Side-chain swaps in a nanobody modelled against an ACT domain-containing protein

The target is an ACT domain-containing protein from Acidobacteriota: MAVTKQLSIMLENRGGAFALLCSKFAEKAINILGLMVPDQTGVAPVRLVVSSHEAAKKTLDDLNLKFSEEDVLLVQLSDRPGALGKLTRKLADRDIDLKYAYGTILKGAGRATVVLAVSDIEGAEKIAR

The starting nanobody, numbered sequentially rather than by an antibody scheme, is: QVQLVESGGGLVQAGGSLRLSCAASGSTFTIIAMGWYRQAPGKERELVAAITSGGGTVYADSVKGRFTISRDNAKNTVYLQMNSLKPEDTAVYYCNFLINVLSGGFGMWRFYWGKGTPVTVSS

Folding the sequences together gives this model.
């Protein structure tokens, strides 16, 4: 479990700008560790955690795409039922709000990579050890 | 585990058409983006067209109006319809998919590249 940077970008999944961003990341071999693409445009940003954060920021600047940055937790969880709920409970016991979480669980993998946005990143890091 | 299979390349006269396809096979995965790139001898690989799961597209200026990217979600396949081909379209064409797969016991979003399919446009 580690504190890392998330990029949030107001893009439409149906718009050409997101397609272009994905193509530029492919060209620059920037790996995507976490990705959230909203179903509806203009409601929530595209959120991503990448292997080369500064390279991703430069790519966004070169494309004239506005973005924000946020500290998040990158967490390795068992894919067993209740794993996220257990972590969420530990956060709540410390008065740490979970703002949102996203990630990918592959069937049969036994583990999931999850991104957590929390109200107190330093407090959450101590719990996550 | 994930294999990309390209087809549809070949030799064609200027003004002609080709349809490239690229299918992703393997077990459980999620595809968020697909694209076509090309590389001519002595040149760098360049974007031709890309499409996202939401239907967003982008085209290189040099192919707008002549090439059309599309996808078949049921077959995990991306297509490139290439019309009004020109000699400068001669290149090796590569497909690329952004896929969530298991890697090292973790789910990851990774770019996968095809091996390439040559396209030659003669005058």
């Amino acid at each position: 479990m580690a504190v890392t940077k998330q990029l949030s970008i107001m893009l439409e999944n149906r718009g050409g700008a997101f397609a272009l961003l994905c193509s530029k990341f492919a060209e620059k071999a920037i790996n995507i560790l976490g990705l959230m693409v909203p179903d509806q445009t203009g409601v929530a940003p595209v959120r991503l955690v990448v292997s080369s954060h500064e390279a991703a920021k430069k790519t966004l600047d070169d494309l004239n795409l506005k973005f924000s940055e946020e500290d998040v937790l990158l967490v390795q969880l068992s894919d067993r039922p209740g794993a996220l709920g257990k972590l969420t409970r530990k956060l709540a016991d410390r008065d740490i709000d979970l703002k949102y979480a996203y990630g990918t669980i592959l069937k049969g993998a036994g583990r999931a990579t999850v991104v957590l946005a929390v109200s107190d990143i330093e407090g959450a890091e101590k719990i996550a050890r | 585990q994930v294999q990309l299979v390209e087809s549809g390349g070949g030799l064609v006269q200027a003004g002609g058409s080709l349809r490239l396809s690229c299918a992703a096979s393997g077990s459980t995965f999620t595809i968020i983006a697909m694209g076509w790139y090309r590389q001519a001898p002595g040149k760098e690989r360049e974007l031709v067209a890309a499409i996202t799961s939401g239907g967003g597209t982008v085209y290189a200026d040099s192919v707008k109006g002549r090439f059309t990217i599309s996808r078949d979600n049921a077959k995990n396949t991306v297509y490139l319809q290439m019309n009004s081909l020109k000699p400068e379209d001669t290149a090796v064409y590569y497909c690329n998919f952004l896929i969530n797969v298991l890697s090292g016991g973790f789910g990851m979003w990774r770019f996968y590249w095809g091996k390439g399919t040559p396209v030659t446009v003669s005058s």

All structures and binding changes here are computed predictions, not measurements.

The starting nanobody serves as the template for design 1, which swaps leucine 98 to valine, leucine 102 to phenylalanine and glycine 105 to glutamate, all in CDR3. The leucines rest on target Ile32 and Ala109, respectively, and the glycine grazes target Arg111. The predicted result is worse than the template. No reliable bound arrangement emerges, so contacts cannot explain the loss.

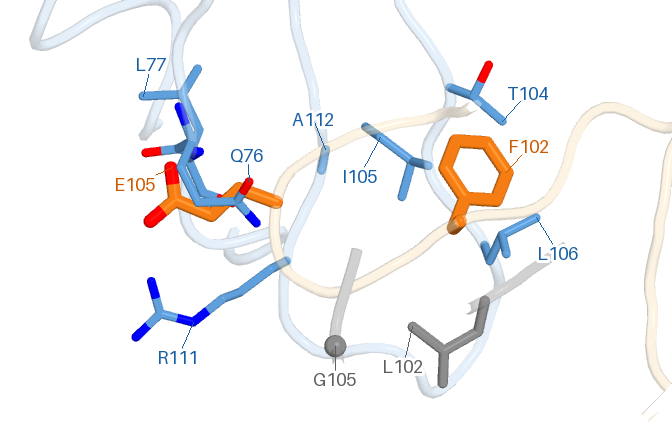
Leucine 102 to phenylalanine and glycine 105 to glutamate, overlaid on the earlier pose near target Gln76, Leu106 and Arg111, with old side chains gray, new ones orange and target residues blue. These views use one predicted model apiece and draw its polar contacts as dashes; only those that persist from model to model count as bonds in the text.

Design 2 swaps alanine 33 to phenylalanine in CDR1, where the alanine touches Cys22 on a target helix. Predicted affinity rises above the template's. The ring reaches target Ala19, Cys22 and Ser23, probably covering helix surface that a methyl group leaves bare. Although binder Ile32 loses target Leu35 and binder Asn100 loses its hydrogen bond to target Thr104, this design becomes the template.

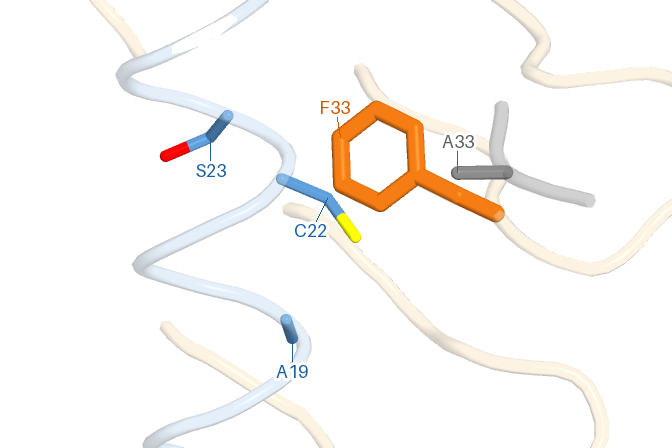
Alanine 33 to phenylalanine beside target Ala19, Cys22 and Ser23.

Design 3 swaps serine 53 to glutamine and glycine 56 to leucine in CDR2, and asparagine 96 to arginine in CDR3. The serine has no regular partner, the glycine skims target Arg14, Gly15, Gly16 and Ala19, and the asparagine brushes target Ala26. The design is predicted to underperform the template by a wide margin. It has no dependable placement; crowding by the larger side chains is one possible cause.

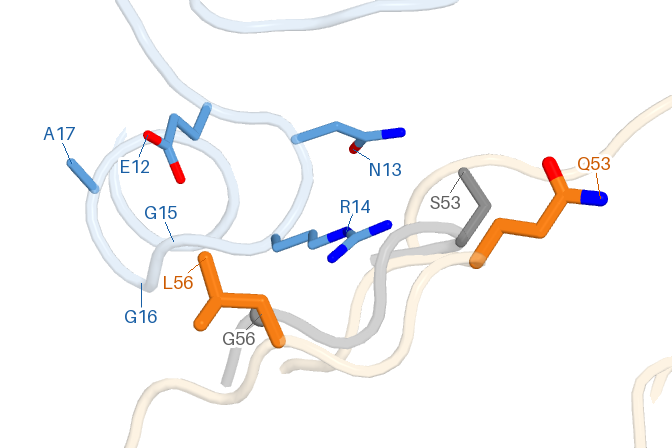
Glycine 56 to leucine and serine 53 to glutamine, overlaid on the earlier pose near target Asn13, Arg14 and Gly16.

Design 4 swaps phenylalanine 33 to leucine and, in CDR3, phenylalanine 106 to lysine. The first ring covers target Ala19, Cys22 and Ser23, while the second only grazes target Gly103 and Thr104. The binder is expected to hold the target about as firmly as before. Leu33 keeps target Ala19 and Cys22, and Lys106 brushes target Gln76 and Thr113. A sizeable aliphatic group may therefore suffice at 33, but the template stays unchanged.

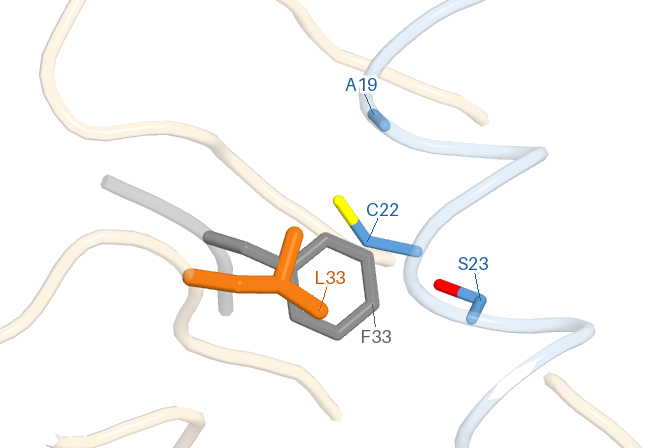
Phenylalanine 33 to leucine beside target Ala19, Cys22 and Ser23.

Design 5 swaps glycine 54 to serine at a CDR2 position with no lasting target contact. Predicted binding is about the same. The serine also finds no partner, which probably explains the lack of effect, and it is not kept.

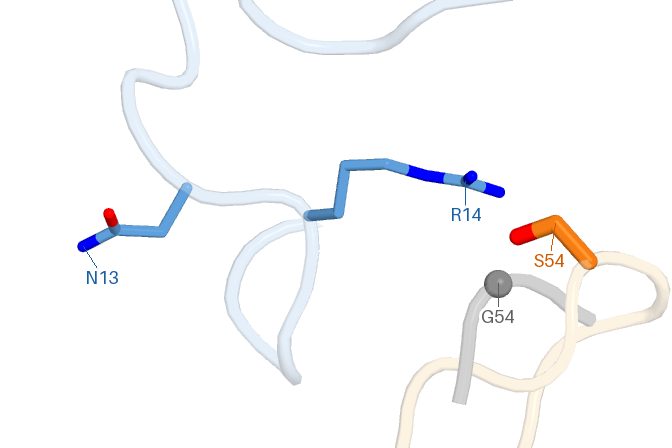
Glycine 54 to serine near target Asn13 and Arg14.

Design 6 swaps threonine 52 to valine in CDR2 and leucine 102 to tyrosine. The threonine lies against target Phe18 and Ala19, and the leucine has no consistent contact in this template. The computed result is better. Val52 keeps both partners, Tyr102 reaches Leu106 and Ala109 in a target loop, and binder Ile32 regains target Leu35. Replacing a hydroxyl with a methyl may suit the nonpolar helix patch, and the ring adds packing, but their shares cannot be separated. Both swaps enter the template.

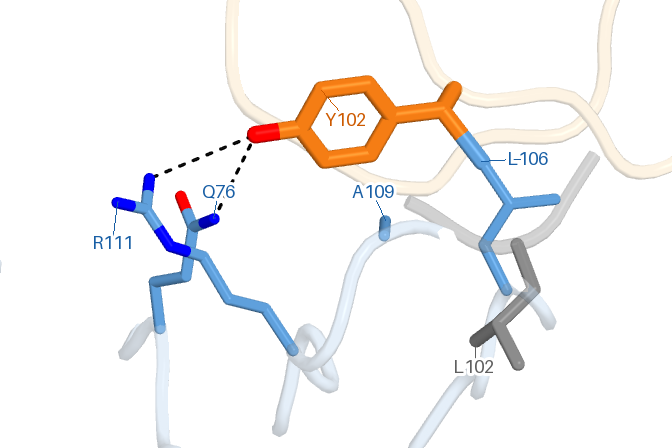
Leucine 102 to tyrosine near target Leu106, Ala109 and Arg111, with the old binder overlaid on the new pose.

Design 7 swaps leucine 98 to tyrosine, replacing a side chain in light contact with target Cys22 and Ile32. Predicted affinity falls below the template's. Tyr98 presses on target Cys22, Phe25 and Ala26 and hydrogen-bonds to the backbone of target Phe25, Ala26 and Ile30. However, binder Phe111 trades target Phe25 and Ala26 for Ala29 and Asn31, and binder Asn100 loses target Thr104. The tyrosine apparently gains its contacts by displacing a well-seated neighbor.

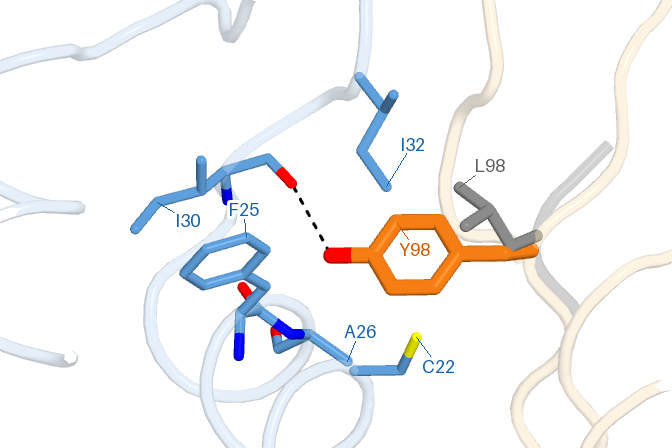
Leucine 98 to tyrosine beside target Cys22, Phe25, Ala26 and Ile30.

Design 8 swaps phenylalanine 33 to leucine, tyrosine 102 to glycine and phenylalanine 111 to glycine. On the target, Phe33 covers Cys22 and Ser23, Tyr102 covers Leu106 and Ala109, and CDR3's Phe111 covers Cys22, Phe25, Ala26 and Ile30. The design is predicted to fall far short of the template. No convincing complex results. Since leucine at 33 is tolerated in design 4, the glycines, which remove packing and loosen the loop, are the likelier cause.

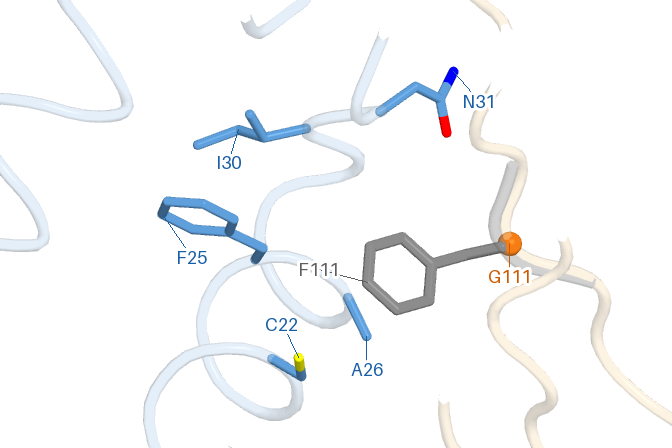
Phenylalanine 111 to glycine, overlaid on the earlier pose near target Cys22, Phe25, Ala26 and Ile30.

Design 9 swaps only phenylalanine 111 to tyrosine, at the patch formed by target Cys22, Phe25, Ala26 and Ile30. The binder is expected to hold the target much less firmly. Its placement becomes uncertain after the addition of just a hydroxyl, suggesting that this nonpolar site lacks either room or a hydrogen-bond partner for it.

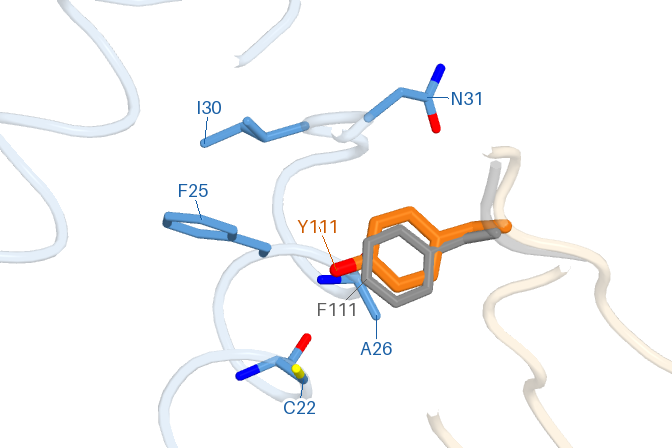
Phenylalanine 111 to tyrosine, overlaid on the earlier pose near target Cys22, Phe25, Ala26 and Ile30.

Design 10 swaps asparagine 96 to isoleucine, methionine 108 to glutamine and tryptophan 109 to phenylalanine, all in CDR3. The asparagine brushes target Ala26, and the methionine rests on target Leu33. The tryptophan pairs its backbone with target Ile32, touches that residue and target Leu35, and hydrogen-bonds to target Thr104. Predicted binding is stronger. Ile96 sits against target Ala26, Gln108 keeps target Leu33 and hydrogen-bonds to target Asn31, and Phe109 retains only the interactions with target Ile32. Framework Tyr37 stops packing against target Ser23 but gains a hydrogen bond to target Glu27, and Tyr102 reaches target Arg111. Matching nonpolar with nonpolar and amide with amide plausibly helps, though no swap is isolated. All three join the template.

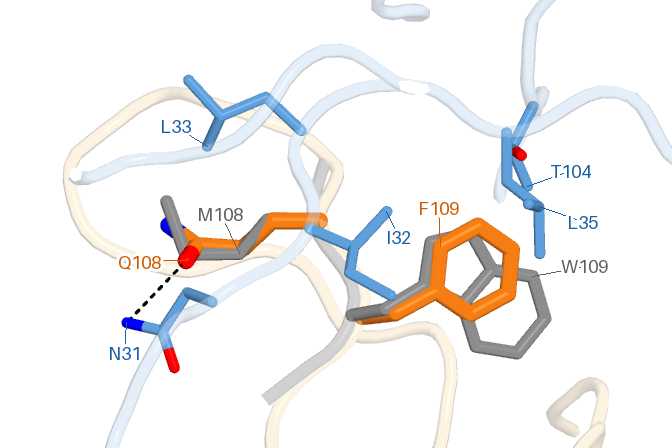
Tryptophan 109 to phenylalanine and methionine 108 to glutamine beside target Asn31, Ile32 and Leu33.

Design 11 swaps valine 58 to alanine in CDR2, glycine 105 to leucine and glutamine 108 to phenylalanine. The valine contacts target Ala19 and Leu20, the glycine grazes target Gln76, and the glutamine engages target Asn31 and Leu33. The predicted result is far worse. Ala58 only skims the helix, Phe108 keeps target Leu33 but cannot bond to target Asn31, and binder Phe109 stops packing against target Ile32. These losses seem to outweigh a new hydrogen bond from the Leu105 backbone to target Gln76.

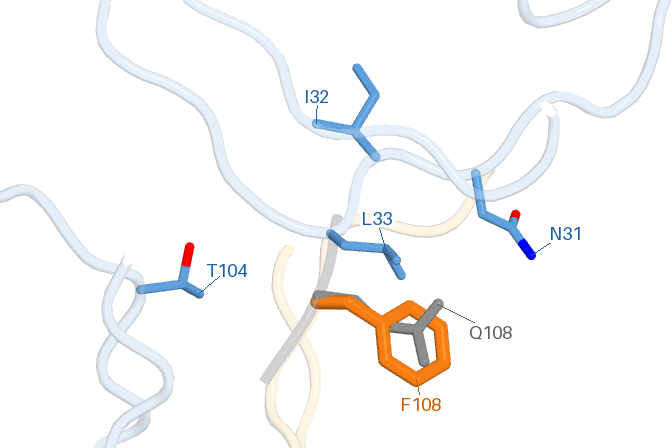
Glutamine 108 to phenylalanine beside target Asn31, Ile32 and Leu33.

Design 12 swaps glycine 56 to valine and, in CDR3, asparagine 100 to valine. The glycine lightly touches target Gly16 and Ala19, and the asparagine lies against target Leu106. Predicted affinity sinks far below the template's. No trustworthy pose is found. As in design 3, a side chain at 56 may crowd the target, but neither design tests this alone.

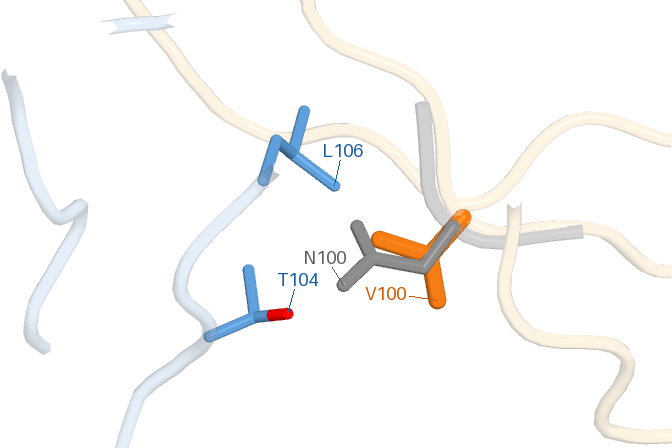
Asparagine 100 to valine near target Thr104 and Leu106.

Design 13 swaps phenylalanine 33 to alanine, removing the ring that lies on target Cys22 and Ser23. It is predicted to underperform the template badly. Ala33 makes no steady contact, and binder Gln108 loses target Asn31 and Leu33, although binder Leu98 settles against target Ile32. Together with designs 2 and 4, this suggests that position 33 needs nonpolar bulk to reach the helix.

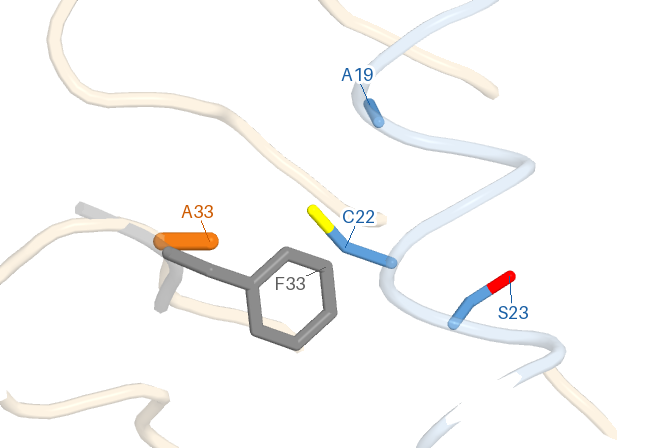
Phenylalanine 33 to alanine beside target Ala19, Cys22 and Ser23.

Design 14 swaps valine 52 to isoleucine and phenylalanine 109 to tryptophan. The valine contacts target Phe18 and Ala19, and the phenylalanine meets target Ile32 through both backbone and side chain. The binder is expected to hold the target less firmly. Ile52 adds target Gly15, Trp109 adds target Leu35, and binder Ile32 reaches target Phe18. Yet the backbone bond at 109 disappears, as do Gln108's contacts, so the extra bulk may pull CDR3 away from the target strand.

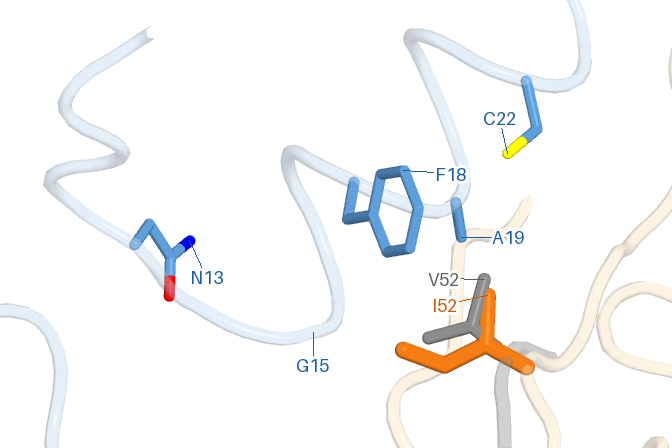
Valine 52 to isoleucine near target Gly15, Phe18 and Ala19.

Design 15 swaps glycine 107 to asparagine and arginine 110 to tyrosine in CDR3. The glycine backbone hydrogen-bonds to target Thr113, and the arginine lies along target Asn31. Predicted binding is weaker. The binder shifts, with Asn107 pairing its backbone with target Gly103 and Thr104 and Tyr110 merely brushing target Leu106. Some packing is gained elsewhere, but Tyr102 loses target Leu106 and Arg111, and Gln108 loses its bond to target Asn31. The loop apparently fits less well in its new position.

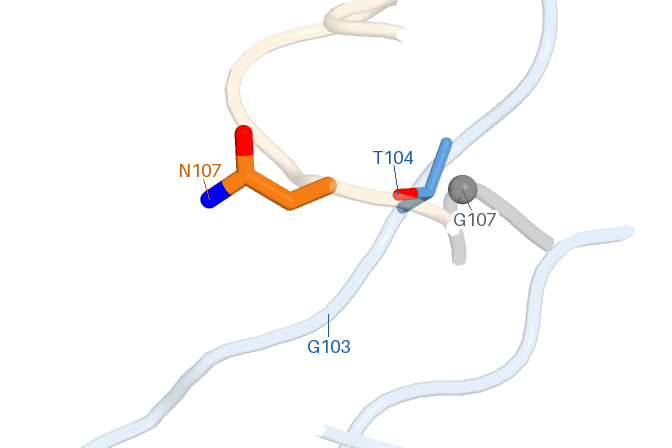
Glycine 107 to asparagine near target Gly103 and Thr104, with the old binder overlaid on the new pose.

Design 16 swaps valine 52 to isoleucine alone, at the contact with target Phe18 and Ala19. The computed result is worse than the template. Ile52 again adds target Gly15, while Tyr102 loses target Arg111 and Gln108 loses its bond to target Asn31. The extra carbon probably nudges the binder enough to disturb distant contacts. This swap could thus account for the decline in design 14 without the tryptophan.

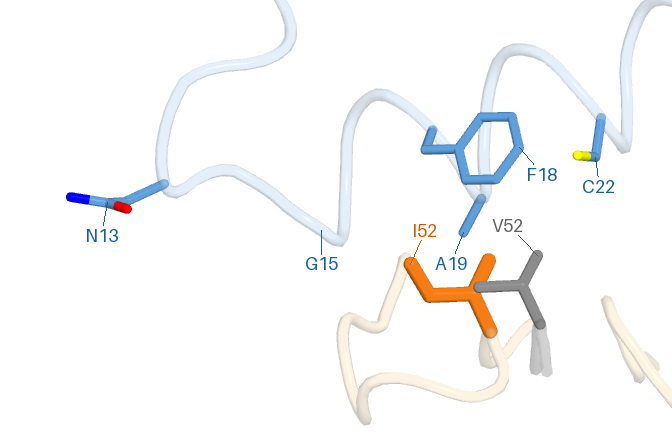
Valine 52 to isoleucine near target Gly15, Phe18 and Ala19.

Design 17 swaps arginine 110 to glutamine and phenylalanine 111 to isoleucine. The arginine contacts target Asn31, and the phenylalanine covers target Phe25 and Ala26. Predicted affinity drops far below the template's. No credible pose remains to inspect. A branched side chain may be a poor substitute for the flat ring, though the glutamine could also contribute.

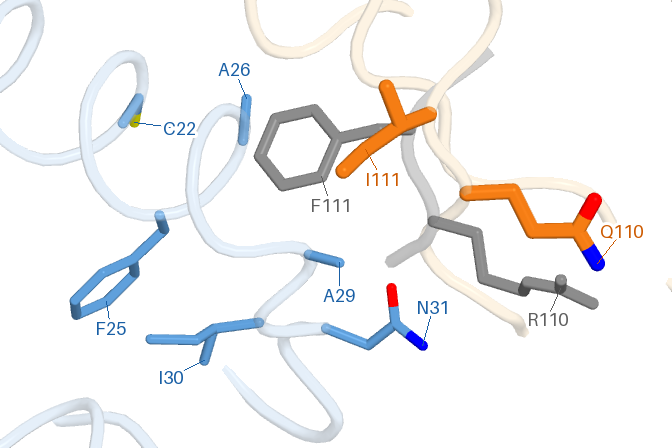
Phenylalanine 111 to isoleucine and arginine 110 to glutamine near target Phe25, Ala26 and Asn31.

Design 10 is the best overall, carrying Phe33, Val52, Ile96, Tyr102, Gln108 and Phe109. It is predicted to bind far better than the starting nanobody, with moderate confidence in its modelled interface. Its sequence is: QVQLVESGGGLVQAGGSLRLSCAASGSTFTIIFMGWYRQAPGKERELVAAIVSGGGTVYADSVKGRFTISRDNAKNTVYLQMNSLKPEDTAVYYCIFLINVYSGGFGQFRFYWGKGTPVTVSS

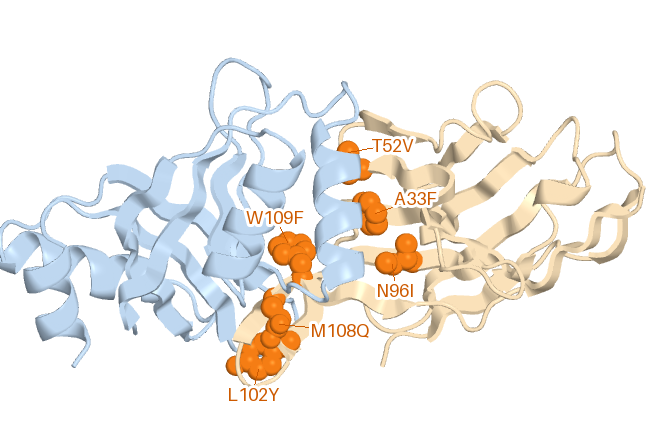
The final complex, with the target pale blue, the binder pale orange and side chains that differ from the start as orange spheres.

The predictions favor a binder that covers the target helix from Phe18 to Glu27 with nonpolar side chains of closely matched size. The best supported are a bulky residue at 33, valine rather than isoleucine at 52, and phenylalanine at 111. Val58 and Ile96 add to this surface, and framework Tyr37 supplies hydrogen bonds to target Ser23 and Glu27.

Beside the helix, the favored CDR3 pairs the backbone of Phe109 with target Ile32, offers the amide of Gln108 to target Asn31 and bonds the Gly107 backbone to target Thr113. Tyr102 adds a ring against target Leu106 and a hydrogen bond to target Arg111. These preferences rest on combined swaps and are individually less certain.

The predictions argue against alanine at 33, isoleucine at 52, and tyrosine at 98 or 111, and more tentatively against replacing Gly56 or Gly107. On this target, a new contact is unlikely to help if making it displaces Phe111 or draws CDR3 off the strand.